Designing a nanobody against a BON domain-containing protein

The target is a BON domain-containing protein from the Rhizobium/Agrobacterium group.

Target sequence: MLGFPAFTGHDEPGRQGHSDAATRASVESALHAAADIEAGEITVSISGSYVILEGFVRRRADVERAIEIAEGVVGRGYVRGRLLRR

Starting nanobody (the binder, numbered sequentially rather than by an antibody scheme): QVQLQESGGGLVQAGGSLRLSCAASGNTDSIYVMGWYRQAPGKEREFVAAIFWDGYTMYADSVKGRFTISRDNAKNTVYLQMNSLKPEDTAVYYCASDNDDYWGQGTQVTVSS

Predicted complex (target, then binder):
């Protein structure tokens, strides 16, 4: 029996220095796991303290939803959306 | 409510230039993105260029290096400078804001060979 979770570490918004690659991968995973959006034309990148979401979504509501999902990973205020409907 | 008014369309020979303008009026303080789409006869409307509230710009691959989008916040106006025009740029150009919430009526651009 484990006395505590196997992994409890997570990236805090102010500690993105852990690994930009790990942060990007976590956001990409969260976007692709979400059943309510299609994330295939969204590119995730890191710029300073911010996660940048770039590209295209199918519905207008998906812009806000994608930002919300990414903020769930990296924290409120640490995501910049540059998404258009196509 | 936001109203958009395009201007600057016309007839031009291939290799020429045009500058389109889109003036926004109404409740413009919360506009997140403004941009240009175009529709040629018999084709679906396609994205051309956009400028976001933070100044970031995006372009369709077909216009990169030839078209430049810019904004004058004091006039609530977005411009599309179109250089090195080709016959395939012929279309009605529409200004749009906030991901298709508001649209202008369109301005015709015709590029002759």
């Amino acid at each position: 029996m484990l006395g505590f979770p196997a992994f409890t570490g997570h990236d805090e918004p102010g500690r993105q220095g852990h690994s930009d690659a790990a942060t990007r991968a976590s956001v990409e995973s969260a976007l692709h796991a979400a059943a309510d959006i299609e994330a295939g034309e969204i590119t995730v990148s890191i710029s300073g303290s911010y996660v940048i979401l770039e590209g295209f979504v199918r519905r207008r509501a998906d812009v806000e939803r994608a930002i919300e999902i990414a903020e769930g990973v990296v924290g409120r205020g640490y995501v910049r959306g540059r998404l258009l409907r196509r | 409510q936001v109203q958009l008014q395009e201007s600057g369309g016309g007839l031009v020979q291939a290799g020429g230039s045009l500058r389109l303008s889109c003036a926004a009026s109404g409740n413009t303080d919360s506009i997140y993105v403004m941009g240009w789409y175009r529709q040629a006869p018999g084709k679906e409307r396609e994205f051309v260029a956009a400028i976001f509230w933070d100044g970031y710009t995006m372009y369709a691959d077909s216009v990169k290096g030839r078209f430049t989008i810019s904004r004058d916040n004091a006039k609530n106006t977005v411009y599309l400078q179109m250089n090195s025009l080709k016959p395939e740029d012929t279309a009605v150009y529409y200004c749009a804001s906030d991901n298709d919430d508001y649209w202008g009526q369109g301005t015709q651009v015709t590029v002759s060979s």

Every structure here, and every verdict on whether binding rises, falls or holds, is computed rather than measured.

Step 1. The starting binder is the first reference, the design to beat. Its A50 touches target L84, F52 lies against target R82, L83 and L84, and D101 forms a salt bridge with target R60. Do A50S, F52W and D101I make a better predicted binder? Result: No, a worse one. No reliable binding pose emerges, and blame cannot be divided among the swaps.

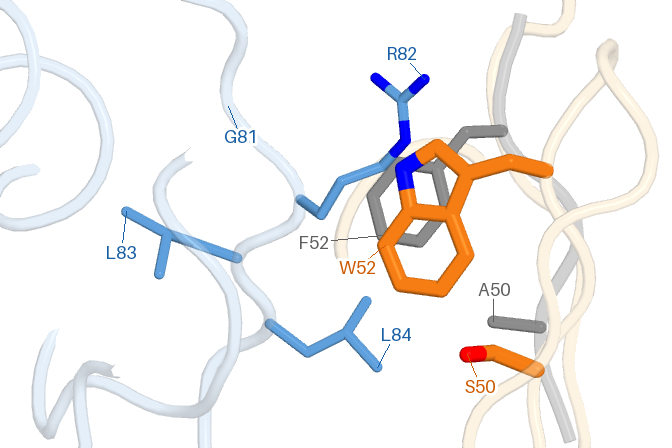
Binder swaps F52W and A50S beside target G81 to L84, with old side chains gray, new ones orange and target residues blue. In every panel, a dashed line is a polar contact in that particular model; the text goes by what most predictions agree on, which may be fewer bonds.

Step 2. Binder F52, in the CDR2 loop, covers target R82 to L84. Could F52W alone boost predicted binding? Result: Yes, it likely does, and this becomes the reference. W52 keeps R82 and L84 but leaves L83, while binder M58 gains target E54 and binder A50 loses L84. The broader ring probably covers the arginine and leucine side chains better.

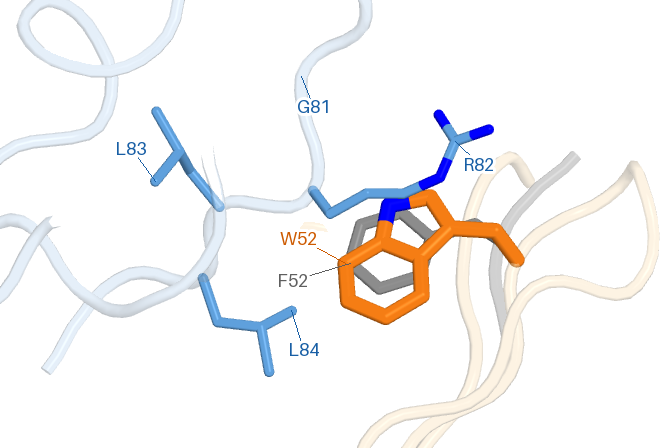
Binder swap F52W with target G81 to L84.

Step 3. In this reference, binder Y32 grazes target G81 and R82, D100 has no lasting contact, and D101 pairs with target R85. Do Y32M, D100S and D101I reduce predicted affinity? Result: No, they leave it about as is, and the reference stays. M32 makes no consistent contact, the S100 backbone hydrogen-bonds to R85, and I101 rests on target R60. These gains may offset the lost salt bridge.

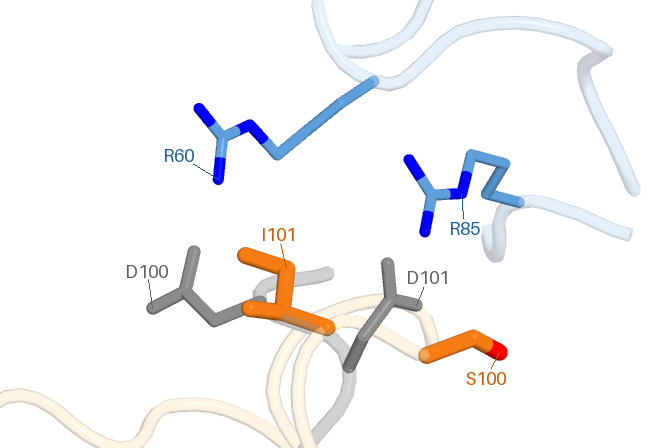
Binder swaps D101I and D100S with target R60 and R85.

Step 4. Binder Y56, in CDR2, hydrogen-bonds to target E54 and leans on both E54 and R82. Does Y56P improve the modelled binder? Result: No, it makes it worse, and is dropped. P56 touches only R82, and binder N99 loses its backbone hydrogen bond to target R85. Proline has neither tyrosine's reach nor its hydroxyl, which probably explains the loss of E54.

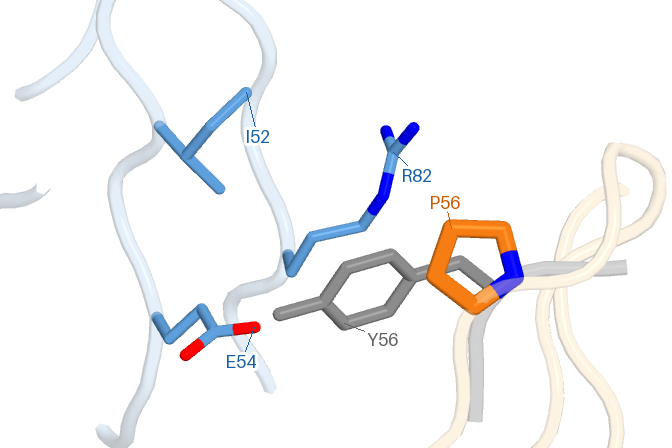
Binder swap Y56P with target I52, E54 and R82.

Step 5. Binder Y32 skims target G81 and R82, W52 covers R82 and L84, and N99 touches R60 and hydrogen-bonds with R85. Could Y32T, W52Y and N99E strengthen predicted binding? Result: No, they likely reduce it greatly, and are discarded. The model cannot place the binder confidently. A smaller, more polar ring at 52 may contribute, but no swap is tested separately.

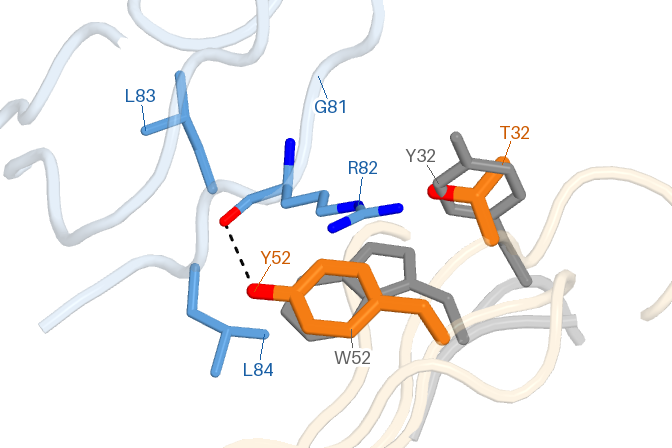
Binder swaps W52Y and Y32T with target G81 to L84.

Step 6. Binder D54, in CDR2, forms a salt bridge with target R82. Does D54N reduce predicted affinity? Result: Yes, it does, so D54 stays. No dependable pose is found. Asparagine is close to aspartate in size and shape but neutral, so the negative charge facing R82 is probably what matters.

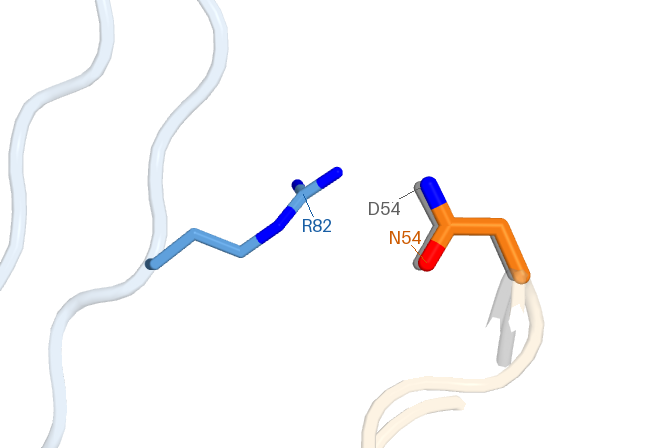
Binder swap D54N with target R82.

Step 7. Binder Y32, in CDR1, only brushes target G81 and R82. Does Y32R make a better predicted binder? Result: No, it is little different, and is not kept. R32 finds no stable partner, and the backbone hydrogen bond from binder N99 to target R85 disappears. Position 32 seems too peripheral to matter much.

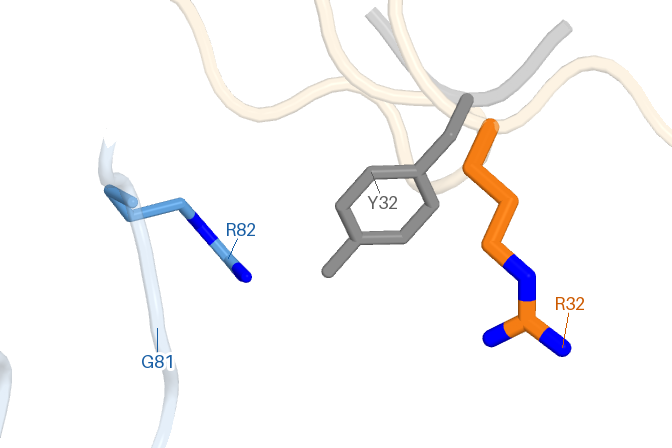
Binder swap Y32R with target G81 and R82.

Step 8. Binder V33 touches target L84, W52 spans R82 and L84, and N99 meets R60 and R85. Could V33L, W52K and N99R boost modelled binding? Result: No, they likely cut it sharply, and the reference stands. The complex has no convincing pose. Adding positive charges near the target's arginines is a plausible cause, though crowding by L33 could also contribute.

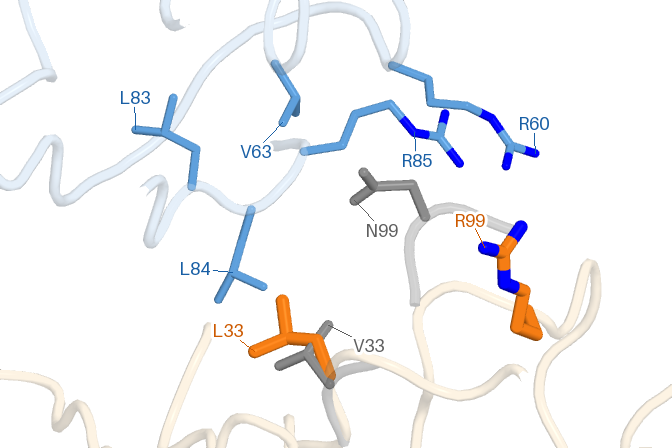
Binder swaps N99R and V33L with target R60, V63 and L83 to R85.

Step 9. Binder V33, in CDR1, sits against target L84. Does V33M alone lower predicted affinity? Result: Yes, by a wide margin, so valine stays. The binder has no trustworthy placement. Methionine is also hydrophobic but longer, which suggests that the space beside L84 suits a compact side chain.

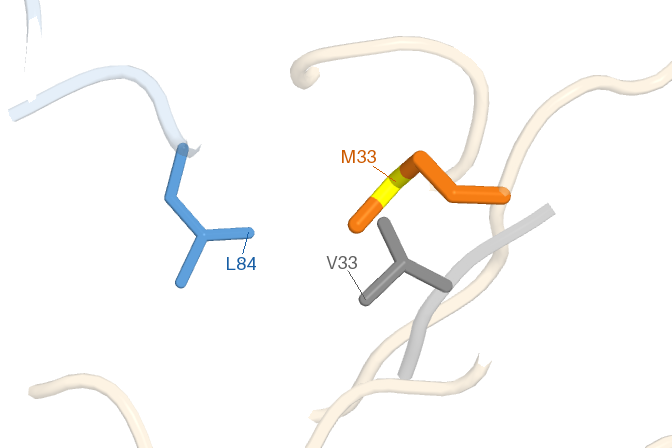
Binder swap V33M with target L84.

Step 10. Binder D100, in CDR3, has no persistent contact with the target. Does D100W yield a better binder in the model? Result: No, it is about the same, and is not adopted. W100 lies against target L84 and R85 and hydrogen-bonds to the R85 backbone. The contacts do not explain why this brings no gain.

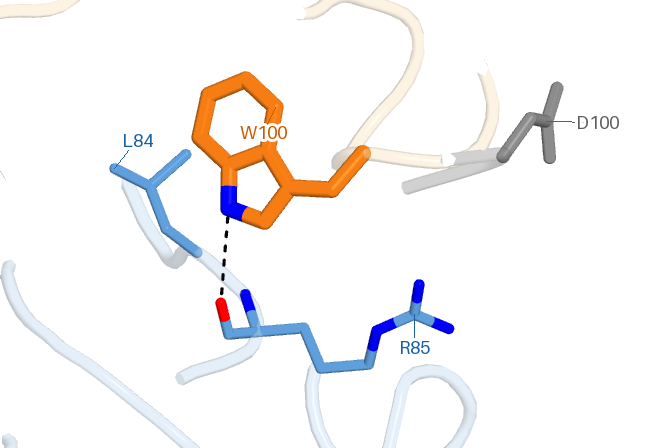
Binder swap D100W with target L84 and R85.

Step 11. Binder W52 rests across target R82 and L84. Could W52L enhance predicted binding? Result: No, it likely weakens it severely, and tryptophan remains. No credible pose is obtained. Since phenylalanine supports a pose and tryptophan improves on it, this site seems to need a broad aromatic face, which leucine lacks.

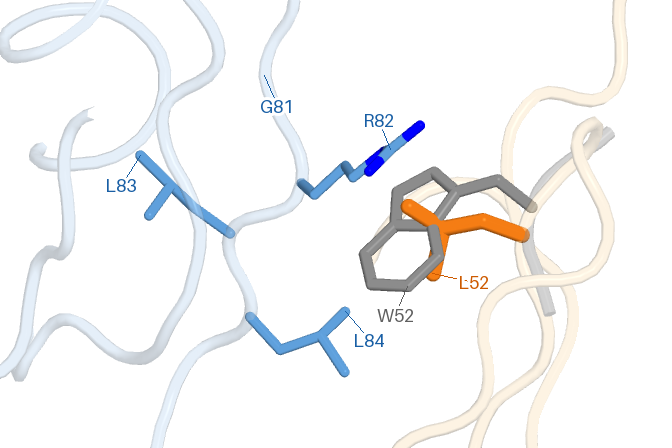
Binder swap W52L with target G81 to L84.

Step 12. Binder Y56 contacts target R82 and hydrogen-bonds to target E54. Does Y56T reduce computed affinity? Result: Yes, heavily, and the reference is unchanged. The pose becomes uncertain. Threonine retains a hydroxyl, but probably holds it too near the backbone to reach E54, and it has no ring to lay against R82.

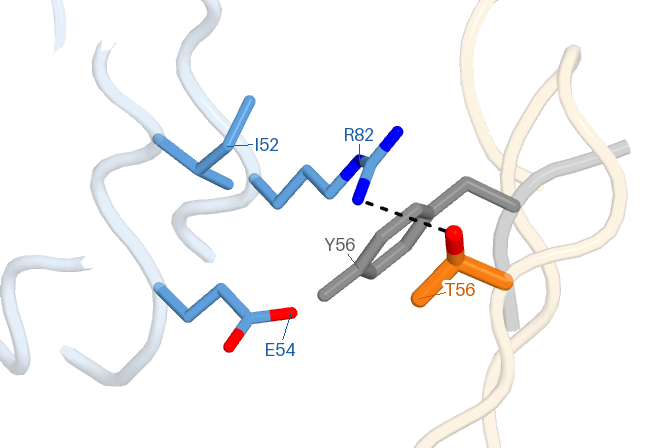
Binder swap Y56T with target I52, E54 and R82.

Step 13. Binder W53 has no regular target contact, N99 touches R60 and hydrogen-bonds with R85, and D101 pairs with R85. Do W53D, N99V and D101R make a better predicted binder? Result: Yes, they do, and all enter the reference. V99 nestles among target R60, V63, L84 and R85. D53 makes no firm contact, and R101 touches R60 despite their like charges. Binder Y37 gains a hydrogen bond to the R85 backbone, and binder D100 now rests on R85. Hydrophobic packing at 99 is a plausible reason, but no swap can be credited alone.

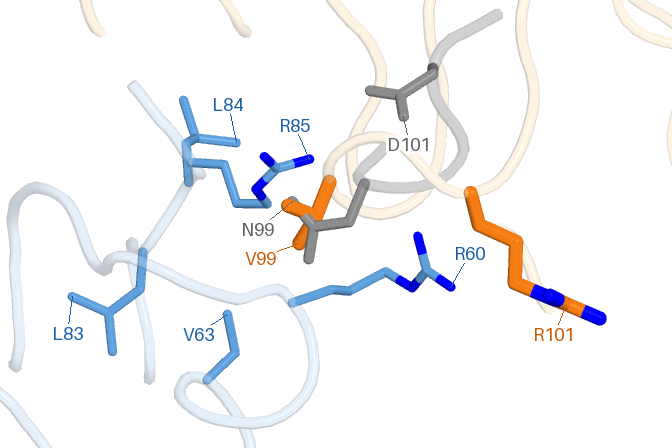
Binder swaps N99V and D101R with target R60, V63 and L83 to R85.

Step 14. Binder M58, in CDR2, reaches target E54, F56 and L84. Could M58I boost predicted binding? Result: No, it likely reduces it, so M58 stays. I58 keeps only E54, although binder A50 regains L84 and binder D54 gains a salt bridge to target R80. The shorter, branched side chain apparently cannot reach the hydrophobic F56 and L84.

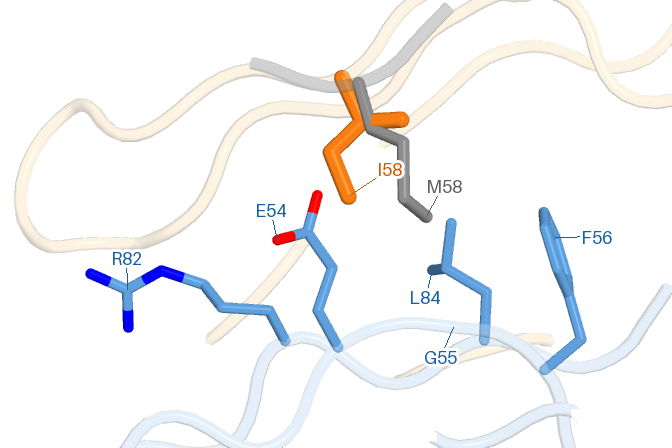
Binder swap M58I with target E54, G55, F56, R82 and L84.

Step 15. Binder Y56 still lies against target E54 and R82, hydrogen-bonding to the former. Does Y56K reduce expected affinity? Result: Yes, greatly, and it is set aside. No clear pose survives. Lysine could in principle pair with E54, but it lacks the ring and may be repelled by R82.

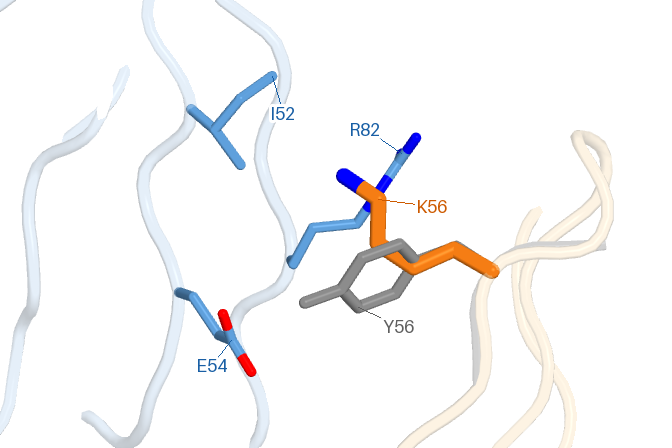
Binder swap Y56K with target I52, E54 and R82.

Step 16. Binder D100 now touches target R85 and forms a salt bridge with it. Does D100Q make a better modelled binder? Result: Yes, it does, and this becomes the reference. Q100 stays against R85, bonds to it through its own backbone, and hydrogen-bonds to the backbone of target R85 and R86. Binder V99 adds a backbone hydrogen bond to R85, and binder Y37 meets R86. This network seems to outweigh the salt bridge, perhaps helped by glutamine's longer reach.

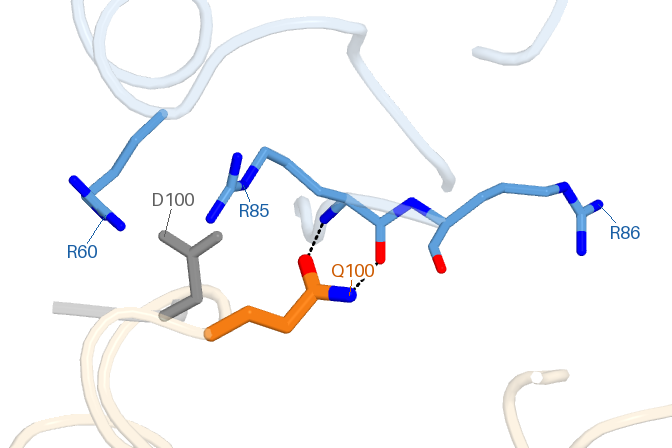
Binder swap D100Q with target R60, R85 and R86.

Step 17. Binder V33 touches target L84, Y56 holds E54 and R82, and V99 sits among R60, V63, L84 and R85. Could V33P, Y56L and V99F boost predicted binding? Result: No, they likely reduce it greatly, and none is kept. P33 retains L84, L56 trades E54 for target R80, and F99 keeps only R60 and V63. Binder W52 gains target L83, but binder Y37 loses R85 and R86, and binder D54 loses its R82 salt bridge. The interface seems to shift away from its polar anchors, with no single swap provably responsible.

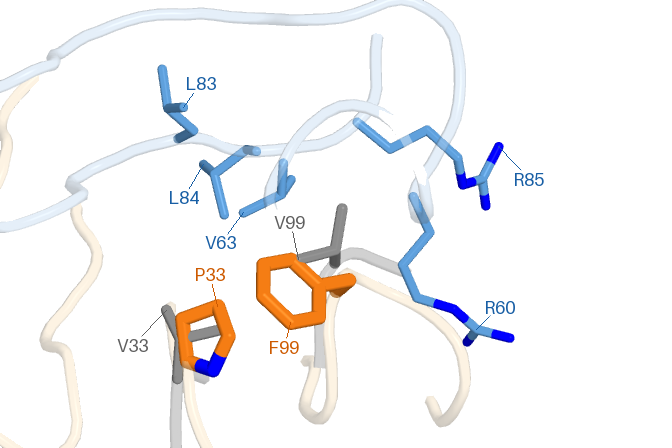
Binder swaps V99F and V33P with target R60, V63 and L83 to R85.

Step 18. Binder Y56 bridges target E54 and R82. Does Y56R reduce predicted affinity? Result: Yes, drastically, so tyrosine stays. The model settles on no reliable pose. Arginine offers a flat group and hydrogen-bond donors but, like lysine, probably brings unwelcome positive charge close to R82.

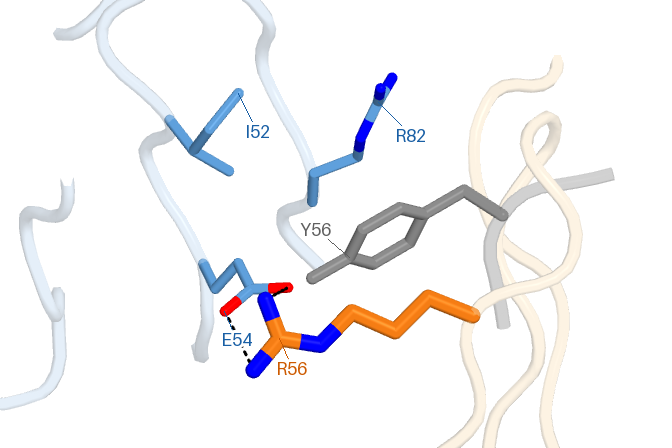
Binder swap Y56R with target I52, E54 and R82.

The best design overall comes from step 16 and carries F52W, W53D, N99V, D100Q and D101R. It is predicted to bind far better than the start, with moderate confidence in the modelled interface.

Final sequence: QVQLQESGGGLVQAGGSLRLSCAASGNTDSIYVMGWYRQAPGKEREFVAAIWDDGYTMYADSVKGRFTISRDNAKNTVYLQMNSLKPEDTAVYYCASDVQRYWGQGTQVTVSS

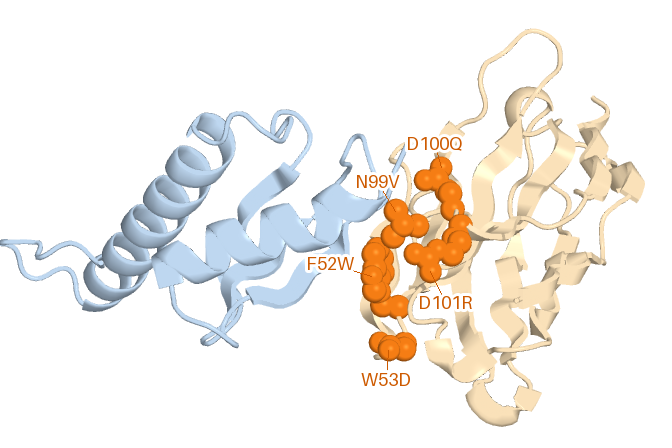
The final complex, with the target pale blue, the binder pale orange and side chains that differ from the start as orange spheres.

The predictions favor a binder that surrounds target L84 with well-fitted hydrophobic groups: compact V33, framework F47, broad aromatic W52 and long, flexible M58. F47 and M58 also cover target F56. Target R82 appears to want a negative charge at binder position 54 and a tyrosine at 56, which also hydrogen-bonds to target E54.

At the target's tail, the predictions favor hydrogen bonds to the backbone around R85 and R86, supplied by binder Y37 and Q100. Binder V99 packs nearby against target R60, V63 and L84, though it arrives only in combination, as do D53 and R101. Binder position 32 appears tolerant, and bulk alone at 100 brings no predicted gain.

The changes to avoid, by these predictions, are a long side chain at 33, a nonaromatic one at 52, loss of the charge at 54, a shorter branched residue at 58, and replacement of the tyrosine at 56, even by a positive residue that might pair with target E54.